Biochemist: The target is a polymerase nucleotidyl transferase domain-containing protein from unclassified Betaproteobacteria.

Target sequence: MATDIVPIIAKMVRRIVRSCSPEKVILFGSHATGRADSDSDVDLLVVMKAVKSKARQEVALRMALRDFAIPKDIVVTTAEEFEWRKNVAGTIERPADRYGQVLYEKG

Starting minibinder: SGLFSPEEEERIINYILDNADNFSGKQLAISIAILKTFDPKNPEAKELIRVLKRKLRRAIKQDPGLRYLEKYLKQ

Predicted starting complex, target first:
Amino acid sequence: MATDIVPIIAKMVRRIVRSCSPEKVILFGSHATGRADSDSDVDLLVVMKAVKSKARQEVALRMALRDFAIPKDIVVTTAEEFEWRKNVAGTIERPADRYGQVLYEKG
Amino acid sequence: SGLFSPEEEERIINYILDNADNFSGKQLAISIAILKTFDPKNPEAKELIRVLKRKLRRAIKQDPGLRYLEKYLKQ
């Protein structure tokens, strides 16, 4: 019996929103394109208005989500960086913008 | 395993967290190696290793001269 990932992702997004009040949370990678298998990471791009350290914010979110027993990759960007990087080849933001699924957007 | 006290582990983690956005590929690899010596039940070290491995993978993708660091992406 396959585990339904959708409710798990929804719970993860709610916790992210409560933890850091992001501008947007985008599902990208194989789960967004329909190519995921049971071992695929849930890839989430967390777009924040501002952040002092992306690494610190990423670790804080991973710590907050560690009770979810699924592989996950949490990437933090800023709204300013997202707007220009989504137009640059080789960034995470470009495929997230083009092929991602927005799961949360503030206001 | 037990090379550092919990207090020393926390100081090292905080240094890495404060500086990792600007680390070179070599600095990322060194940081990963150090963190792997930490108490295996230190959850913050485990999560930091995962973040650093993603950054290292991206650095190697952008500069093939860093491919010799790929061994630090392994378990």
């Amino acid at each position: 019996m396959a585990t339904d990932i959708v409710p798990i992702i929804a719970k993860m997004v709610r916790r992210i929103v409560r933890s850091c009040s992001p501008e947007k949370v985008i599902l990208f990678g194989s789960h967004a394109t329909g190519r995921a298998d049971s071992d695929s990471d849930v890839d989430l791009l967390v777009v924040m208005k501002a952040v002092k350290s992306k690494a610190r914010q990423e670790v804080a979110l991973r710590m907050a989500l560690r009770d979810f027993a699924i592989p996950k990759d949490i990437v933090v960007t800023t709204a300013e960086e997202f707007e220009w990087r989504k137009n640059v080849a080789g960034t995470i933001e470009r495929p997230a913008d083009r092929y991602g699924q927005v799961l949360y957007e503030k206001g | 395993s037990g090379l550092f006290s919990p207090e020393e582990e926390e100081r090292i983690i905080n240094y890495i967290l404060d500086n990792a956005d600007n680390f070179s590929g070599k600095q990322l690899a060194i940081s990963i190696a150090i963190l792997k010596t930490f108490d295996p039940k230190n959850p913050e070290a485990k999560e930091l290793i995962r973040v650093l491995k993603r950054k290292l993978r991206r650095a190697i993708k952008q500069d093939p001269g860093l491919r010799y660091l790929e061994k630090y992406l392994k378990q």

Structural biologist: Every structure and binding outcome here is computed, with nothing measured.

Biochemist: In E44Y/E47N, binder Glu44 starts against target Met63, while Glu47 touches Met63 and forms a salt bridge with Arg62. Does the candidate bind more or less avidly?

Structural biologist: Less avidly, by prediction, so the starting design remains the incumbent. Tyr44 reaches target Val59, but Asn47 only hydrogen-bonds to Arg62. Losing the charge pair may be the cost.

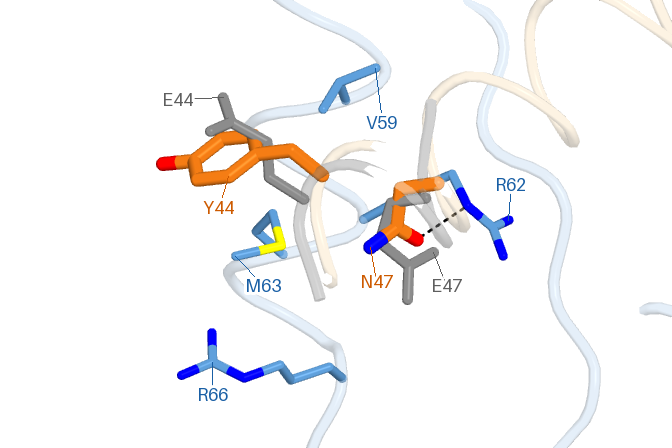
E44Y/E47N beside target Val59, Arg62, Met63 and Arg66, with old side chains gray, new ones orange and target residues blue. These views use one predicted model apiece and draw its polar contacts as dashes; the text follows the consensus of the predictions, so the two can differ.

Biochemist: Binder Asn14 hydrogen-bonds to target Arg56, and Leu48 rests on Val59. Is N14D/L48W stronger, weaker or unchanged?

Structural biologist: Much weaker, as modelled, with no reliable bound arrangement. Tryptophan may be too bulky here, though either replacement could be responsible.

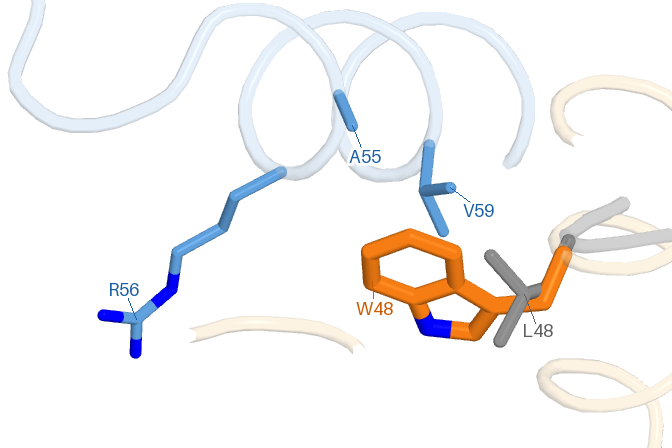
L48W near target Ala55, Arg56 and Val59.

Biochemist: Does E44Q/R54L beat the incumbent? Binder Glu44 touches target Met63; Arg54 pairs with Glu58 and Asp73 and lies against Val75.

Structural biologist: No, they're predicted to be on par. Gln44 grazes target Val59 and Met63, and Leu54 leans on Asp73. The lost salt bridges seem dispensable, unless something compensates.

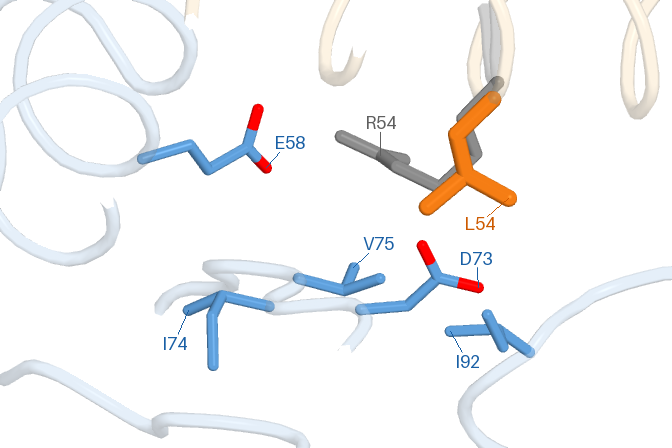
R54L near target Glu58, Asp73 and Val75.

Biochemist: Binder Pro43 contacts target Met63 and Arg66, alongside Glu44 on Met63. Does P43L/E44S damage binding?

Structural biologist: It doesn't; computed binding is stable, and the incumbent stays. Leu43 keeps proline's partners, while Ser44 only brushes the target. Neither original side chain appears essential.

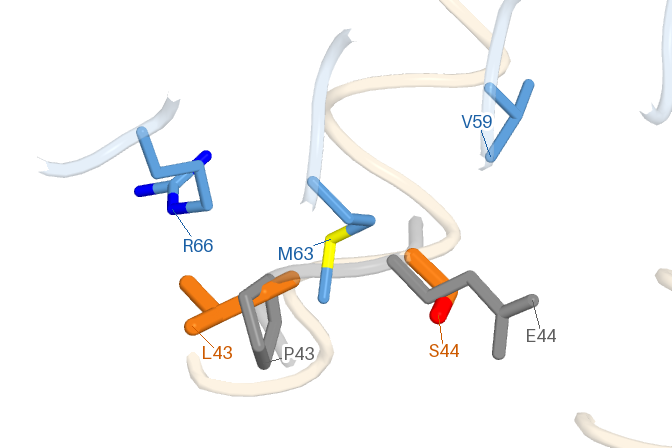
P43L/E44S beside target Val59, Met63 and Arg66.

Biochemist: Binder Val51 sits against target Ala55, Glu58 and Val59. Should I worry about V51F?

Structural biologist: Yes, binding is predicted to worsen sharply, and no convincing complex emerges. Valine lies close against the target helix, probably leaving no room for a ring.

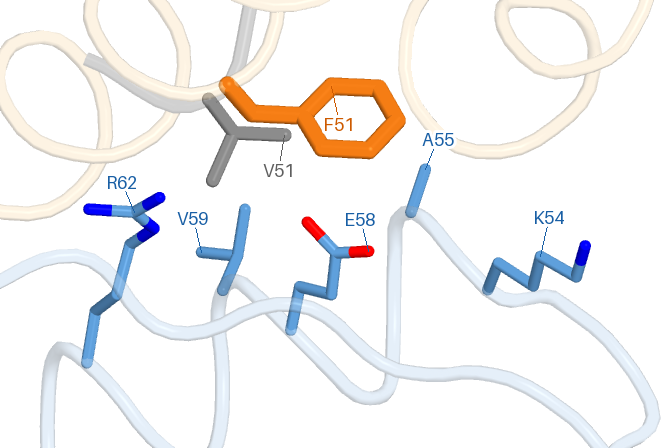
V51F near target Ala55, Glu58 and Val59.

Biochemist: Binder Asp21, in a loop, hydrogen-bonds to the backbone of target Lys54 and Ala55; Glu47 pairs with Arg62. True or false: D21T/E47D boosts affinity.

Structural biologist: False; predicted affinity drops steeply, leaving no trustworthy placement. Threonine may fail to hold the backbone, or the shorter aspartate may fall short of target Arg62.

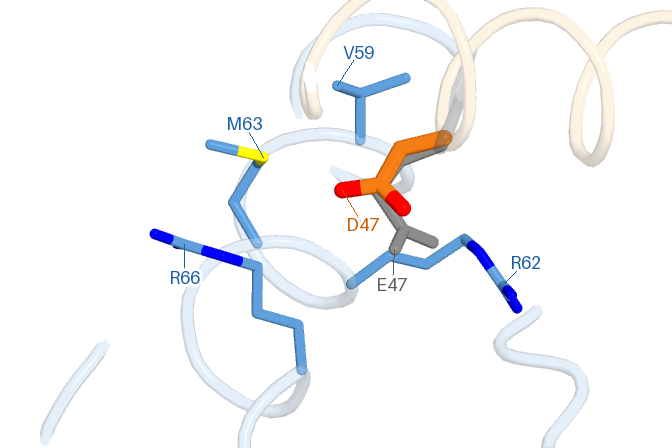
E47D, laid onto the earlier design's pose, near target Arg62, Met63 and Arg66.

Biochemist: Binder Pro43 touches target Met63 and Arg66, and Arg50 lies against the likewise positive Arg62. After P43A/R50F, is binding more or less avid?

Structural biologist: Far more avid, the prediction says, making this the incumbent. Ala43 retains proline's contacts, Phe50 lies on target Arg62 and Asp73, and binder Arg54 gains a hydrogen bond to the target's Ile74 backbone. Exchanging repulsion for a ring against arginine plausibly helps, though alanine may contribute.

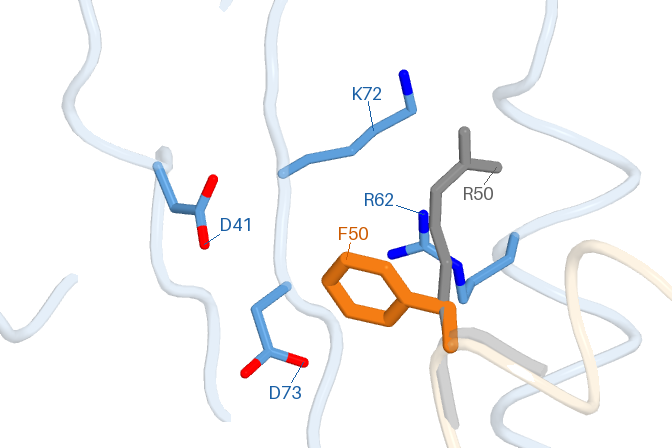
R50F near target Arg62, Lys72 and Asp73.

Biochemist: Binder Glu8 has no lasting target contact, and Glu44 touches target Met63. Which bin for E8Q/E44L: stronger, weaker or unchanged?

Structural biologist: Stronger, as computed, so both carry forward. Gln8 still makes no steady contact, and Leu44 stays on target Met63. Leucine probably suits that greasy neighbor better than an acid, but its effect isn't isolated.

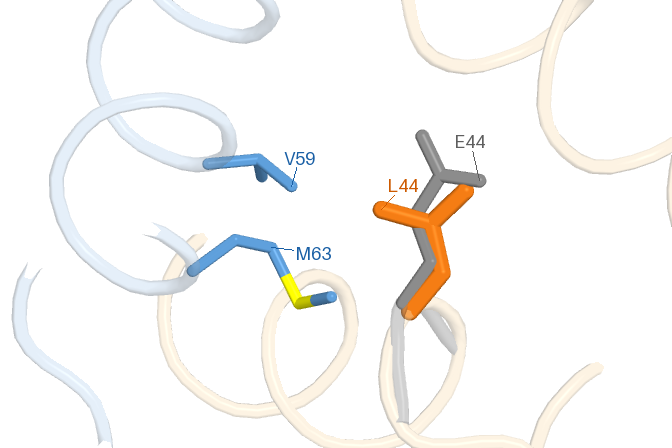
E44L beside target Val59 and Met63.

Biochemist: Binder Lys55 touches target Ala55 and pairs with Glu58. Is K55R better than the incumbent?

Structural biologist: Yes, it's the better binder in the prediction and takes over. Arg55 keeps both contacts, and binder Leu44 now reaches target Val59. Arginine's broader charged group may seat the helix better, though its own contacts don't explain the gain.

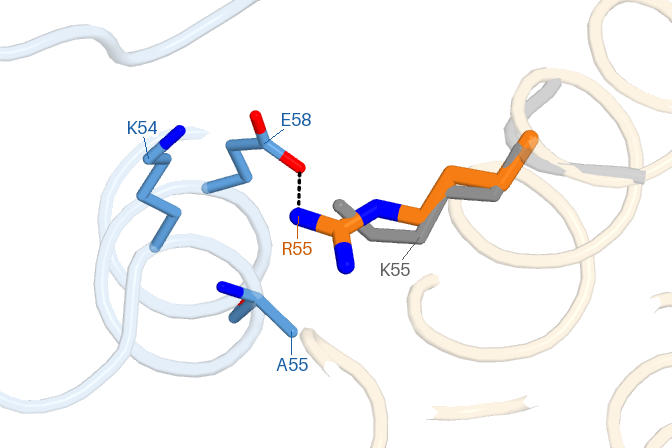
K55R near target Lys54, Ala55 and Glu58.

Biochemist: Binder Glu47 now pairs with both target Arg62 and Arg66, besides touching Met63. Does E47L harm binding?

Structural biologist: It does; modelled binding suffers badly. Leu47 meets target Val59 and Met63 but forms no salt bridges, and binder Ala43 and Leu44 both lose Met63. The glutamate apparently anchors this end of the helix.

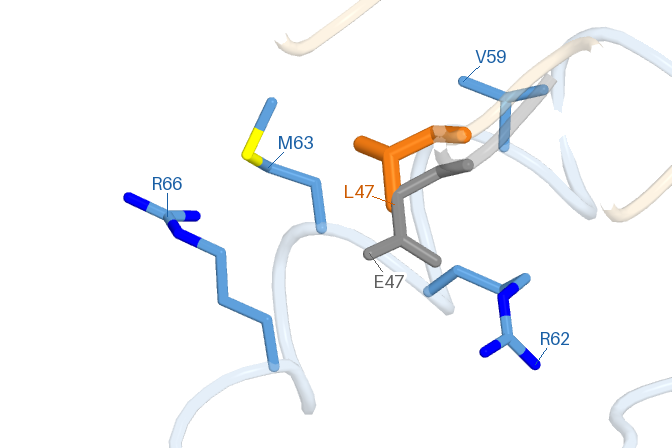
E47L among target Val59, Arg62, Met63 and Arg66.

Biochemist: Binder Asn14 hydrogen-bonds to target Arg56, while Lys46 has no regular partner on the target. Might N14D/K46N wreck binding?

Structural biologist: No, it's expected to leave binding alone, and isn't adopted. Asp14 forms a salt bridge with target Arg56; Asn46 stays uninvolved. That tolerance points toward tryptophan as the problem in N14D/L48W.

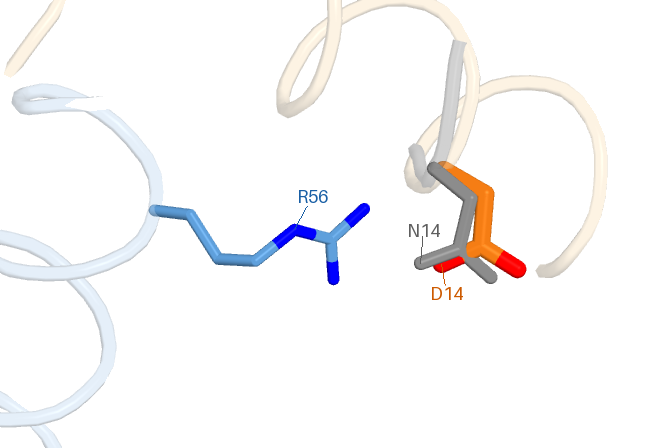
N14D beside target Arg56.

Biochemist: Binder Phe50 contacts target Arg62 and Asp73; binder Arg58 touches target Ile92 and hydrogen-bonds to the Gly90 backbone. True or false: F50R/R58H raises affinity.

Structural biologist: False; computed affinity goes down. His58 keeps the hydrogen bond but shifts onto target Thr91, while Arg50 again crowds Arg62 with like charge. Binder Arg54 exchanges its links to target Glu58 and Ile74 for one to Asp43. Renewed repulsion is a likely contributor.

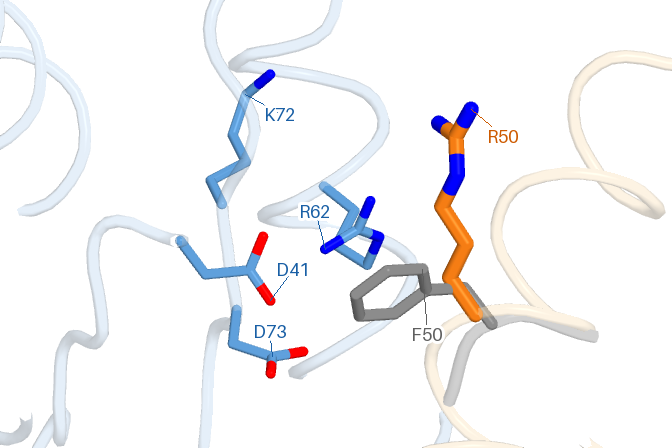
F50R near target Arg62, Lys72 and Asp73.

Biochemist: Binder Asp21 holds the backbone of target Lys54 and Ala55, and Phe50 rests on Arg62 and Asp73. More or less avid after D21T/F50Y?

Structural biologist: Much less avid, the modelling suggests. Tyr50 keeps those contacts and adds hydrogen bonds to target Asp41 and the Lys72 backbone, but Thr21 lets go. Both candidates carrying D21T fare badly, which implicates the lost aspartate without proving it.

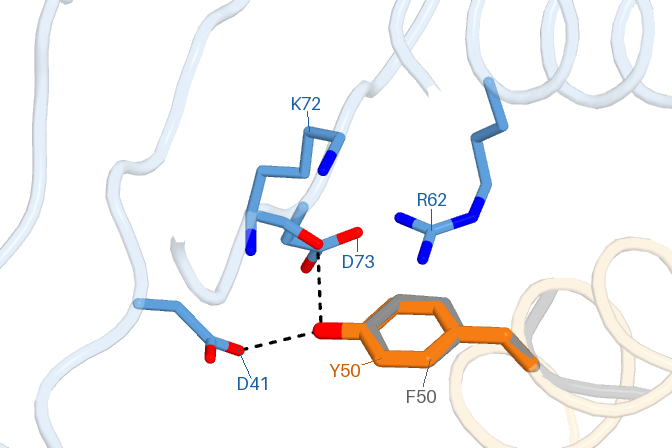
F50Y near target Asp41, Arg62, Lys72 and Asp73.

Biochemist: Binder Leu17 touches target Arg56 and Val59, with a backbone hydrogen bond to Ser53; Asp18 pairs with Arg56. Where does L17Y/D18K fall: stronger, weaker or unchanged?

Structural biologist: Far weaker, by prediction. Tyr17 keeps leucine's contacts and adds target Ala55, but Lys18 disengages. Reversing the charge beside target Arg56 probably hurts, and tyrosine's bulk may too.

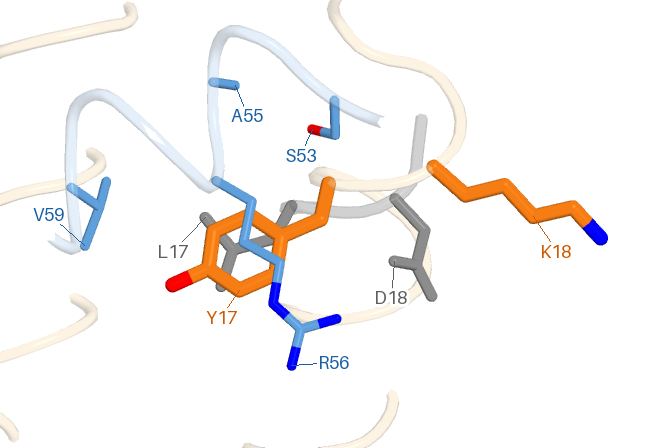
L17Y/D18K near target Ser53, Ala55, Arg56 and Val59.

Biochemist: L17I/R55P alters that same leucine and binder Arg55, which touches target Ala55 and pairs with Glu58. Is it a better binder?

Structural biologist: No, it's predicted to be much poorer. Ile17 loses target Val59, Pro55 makes no steady contact, and binder Asn14, Arg54 and Arg58 each lose an interaction. Proline probably distorts the helix besides removing the salt bridge.

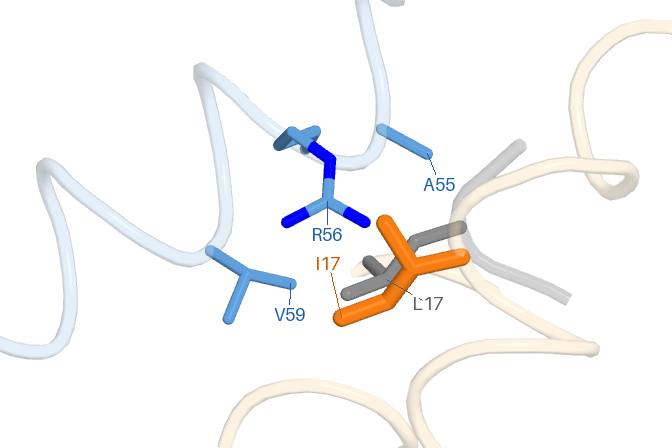
L17I near target Ala55, Arg56 and Val59.

Biochemist: Binder Arg54 pairs with target Glu58 and Asp73, touches Val75 and hydrogen-bonds to the Ile74 backbone. Does R54K damage binding?

Structural biologist: It doesn't; predicted binding holds steady, and the incumbent stays. Lys54 gives up target Glu58, Ile74 and Val75 but pairs with Asp41 and Asp73. This acidic patch seems to offer alternative partners.

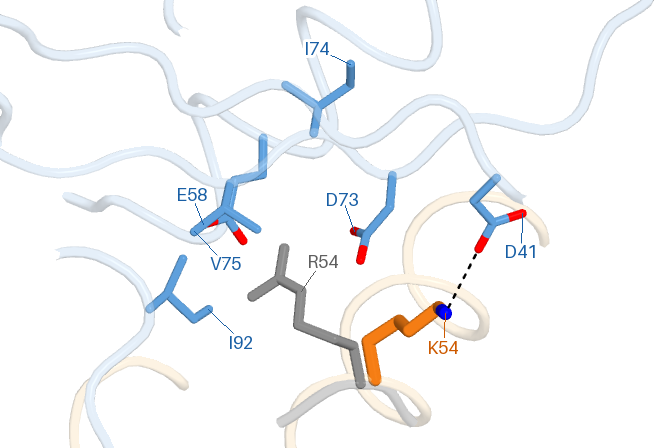
R54K among target Asp41, Glu58, Asp73, Ile74 and Val75.

Biochemist: Which design comes out best overall?

Structural biologist: The one carrying E8Q/P43A/E44L/R50F/K55R, predicted to bind far better than the start, with a confidently modelled interface.

Final sequence: SGLFSPEQEERIINYILDNADNFSGKQLAISIAILKTFDPKNALAKELIFVLKRRLRRAIKQDPGLRYLEKYLKQ

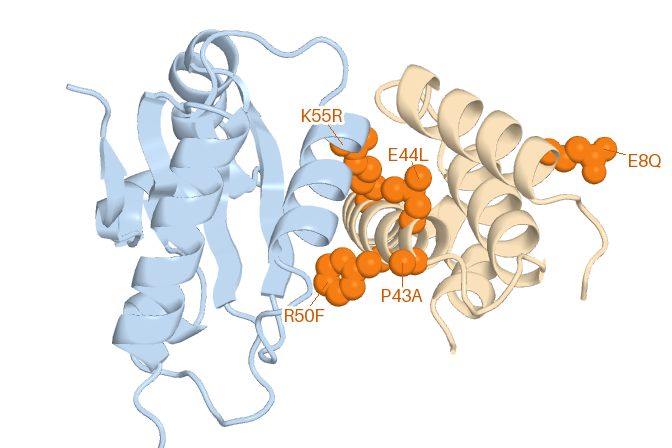
The final complex, with the target pale blue, the binder pale orange and side chains that differ from the start as orange spheres.

Biochemist: So what does this target want from a binder?

Structural biologist: The predictions favor acids facing its arginines: binder Glu47 for target Arg62 and Arg66, and probably Asp18 for Arg56. They also appear to favor binder Asp21 against the backbone of target Lys54 and Ala55.

Along target Val59 and Met63, they favor modest nonpolar side chains, namely binder Leu17, Ala43, Leu44, Leu48 and Val51. Binder Phe50 suits target Arg62, and arginine beats lysine at binder position 55, facing target Glu58. Binder positions 14, 43 and 54 look more forgiving.

They disfavor a ring at binder position 51 and removing the acid at 47. On the evidence of paired replacements, they also argue against tryptophan at 48, positive charge at 18 or 50, threonine at 21 and proline at 55.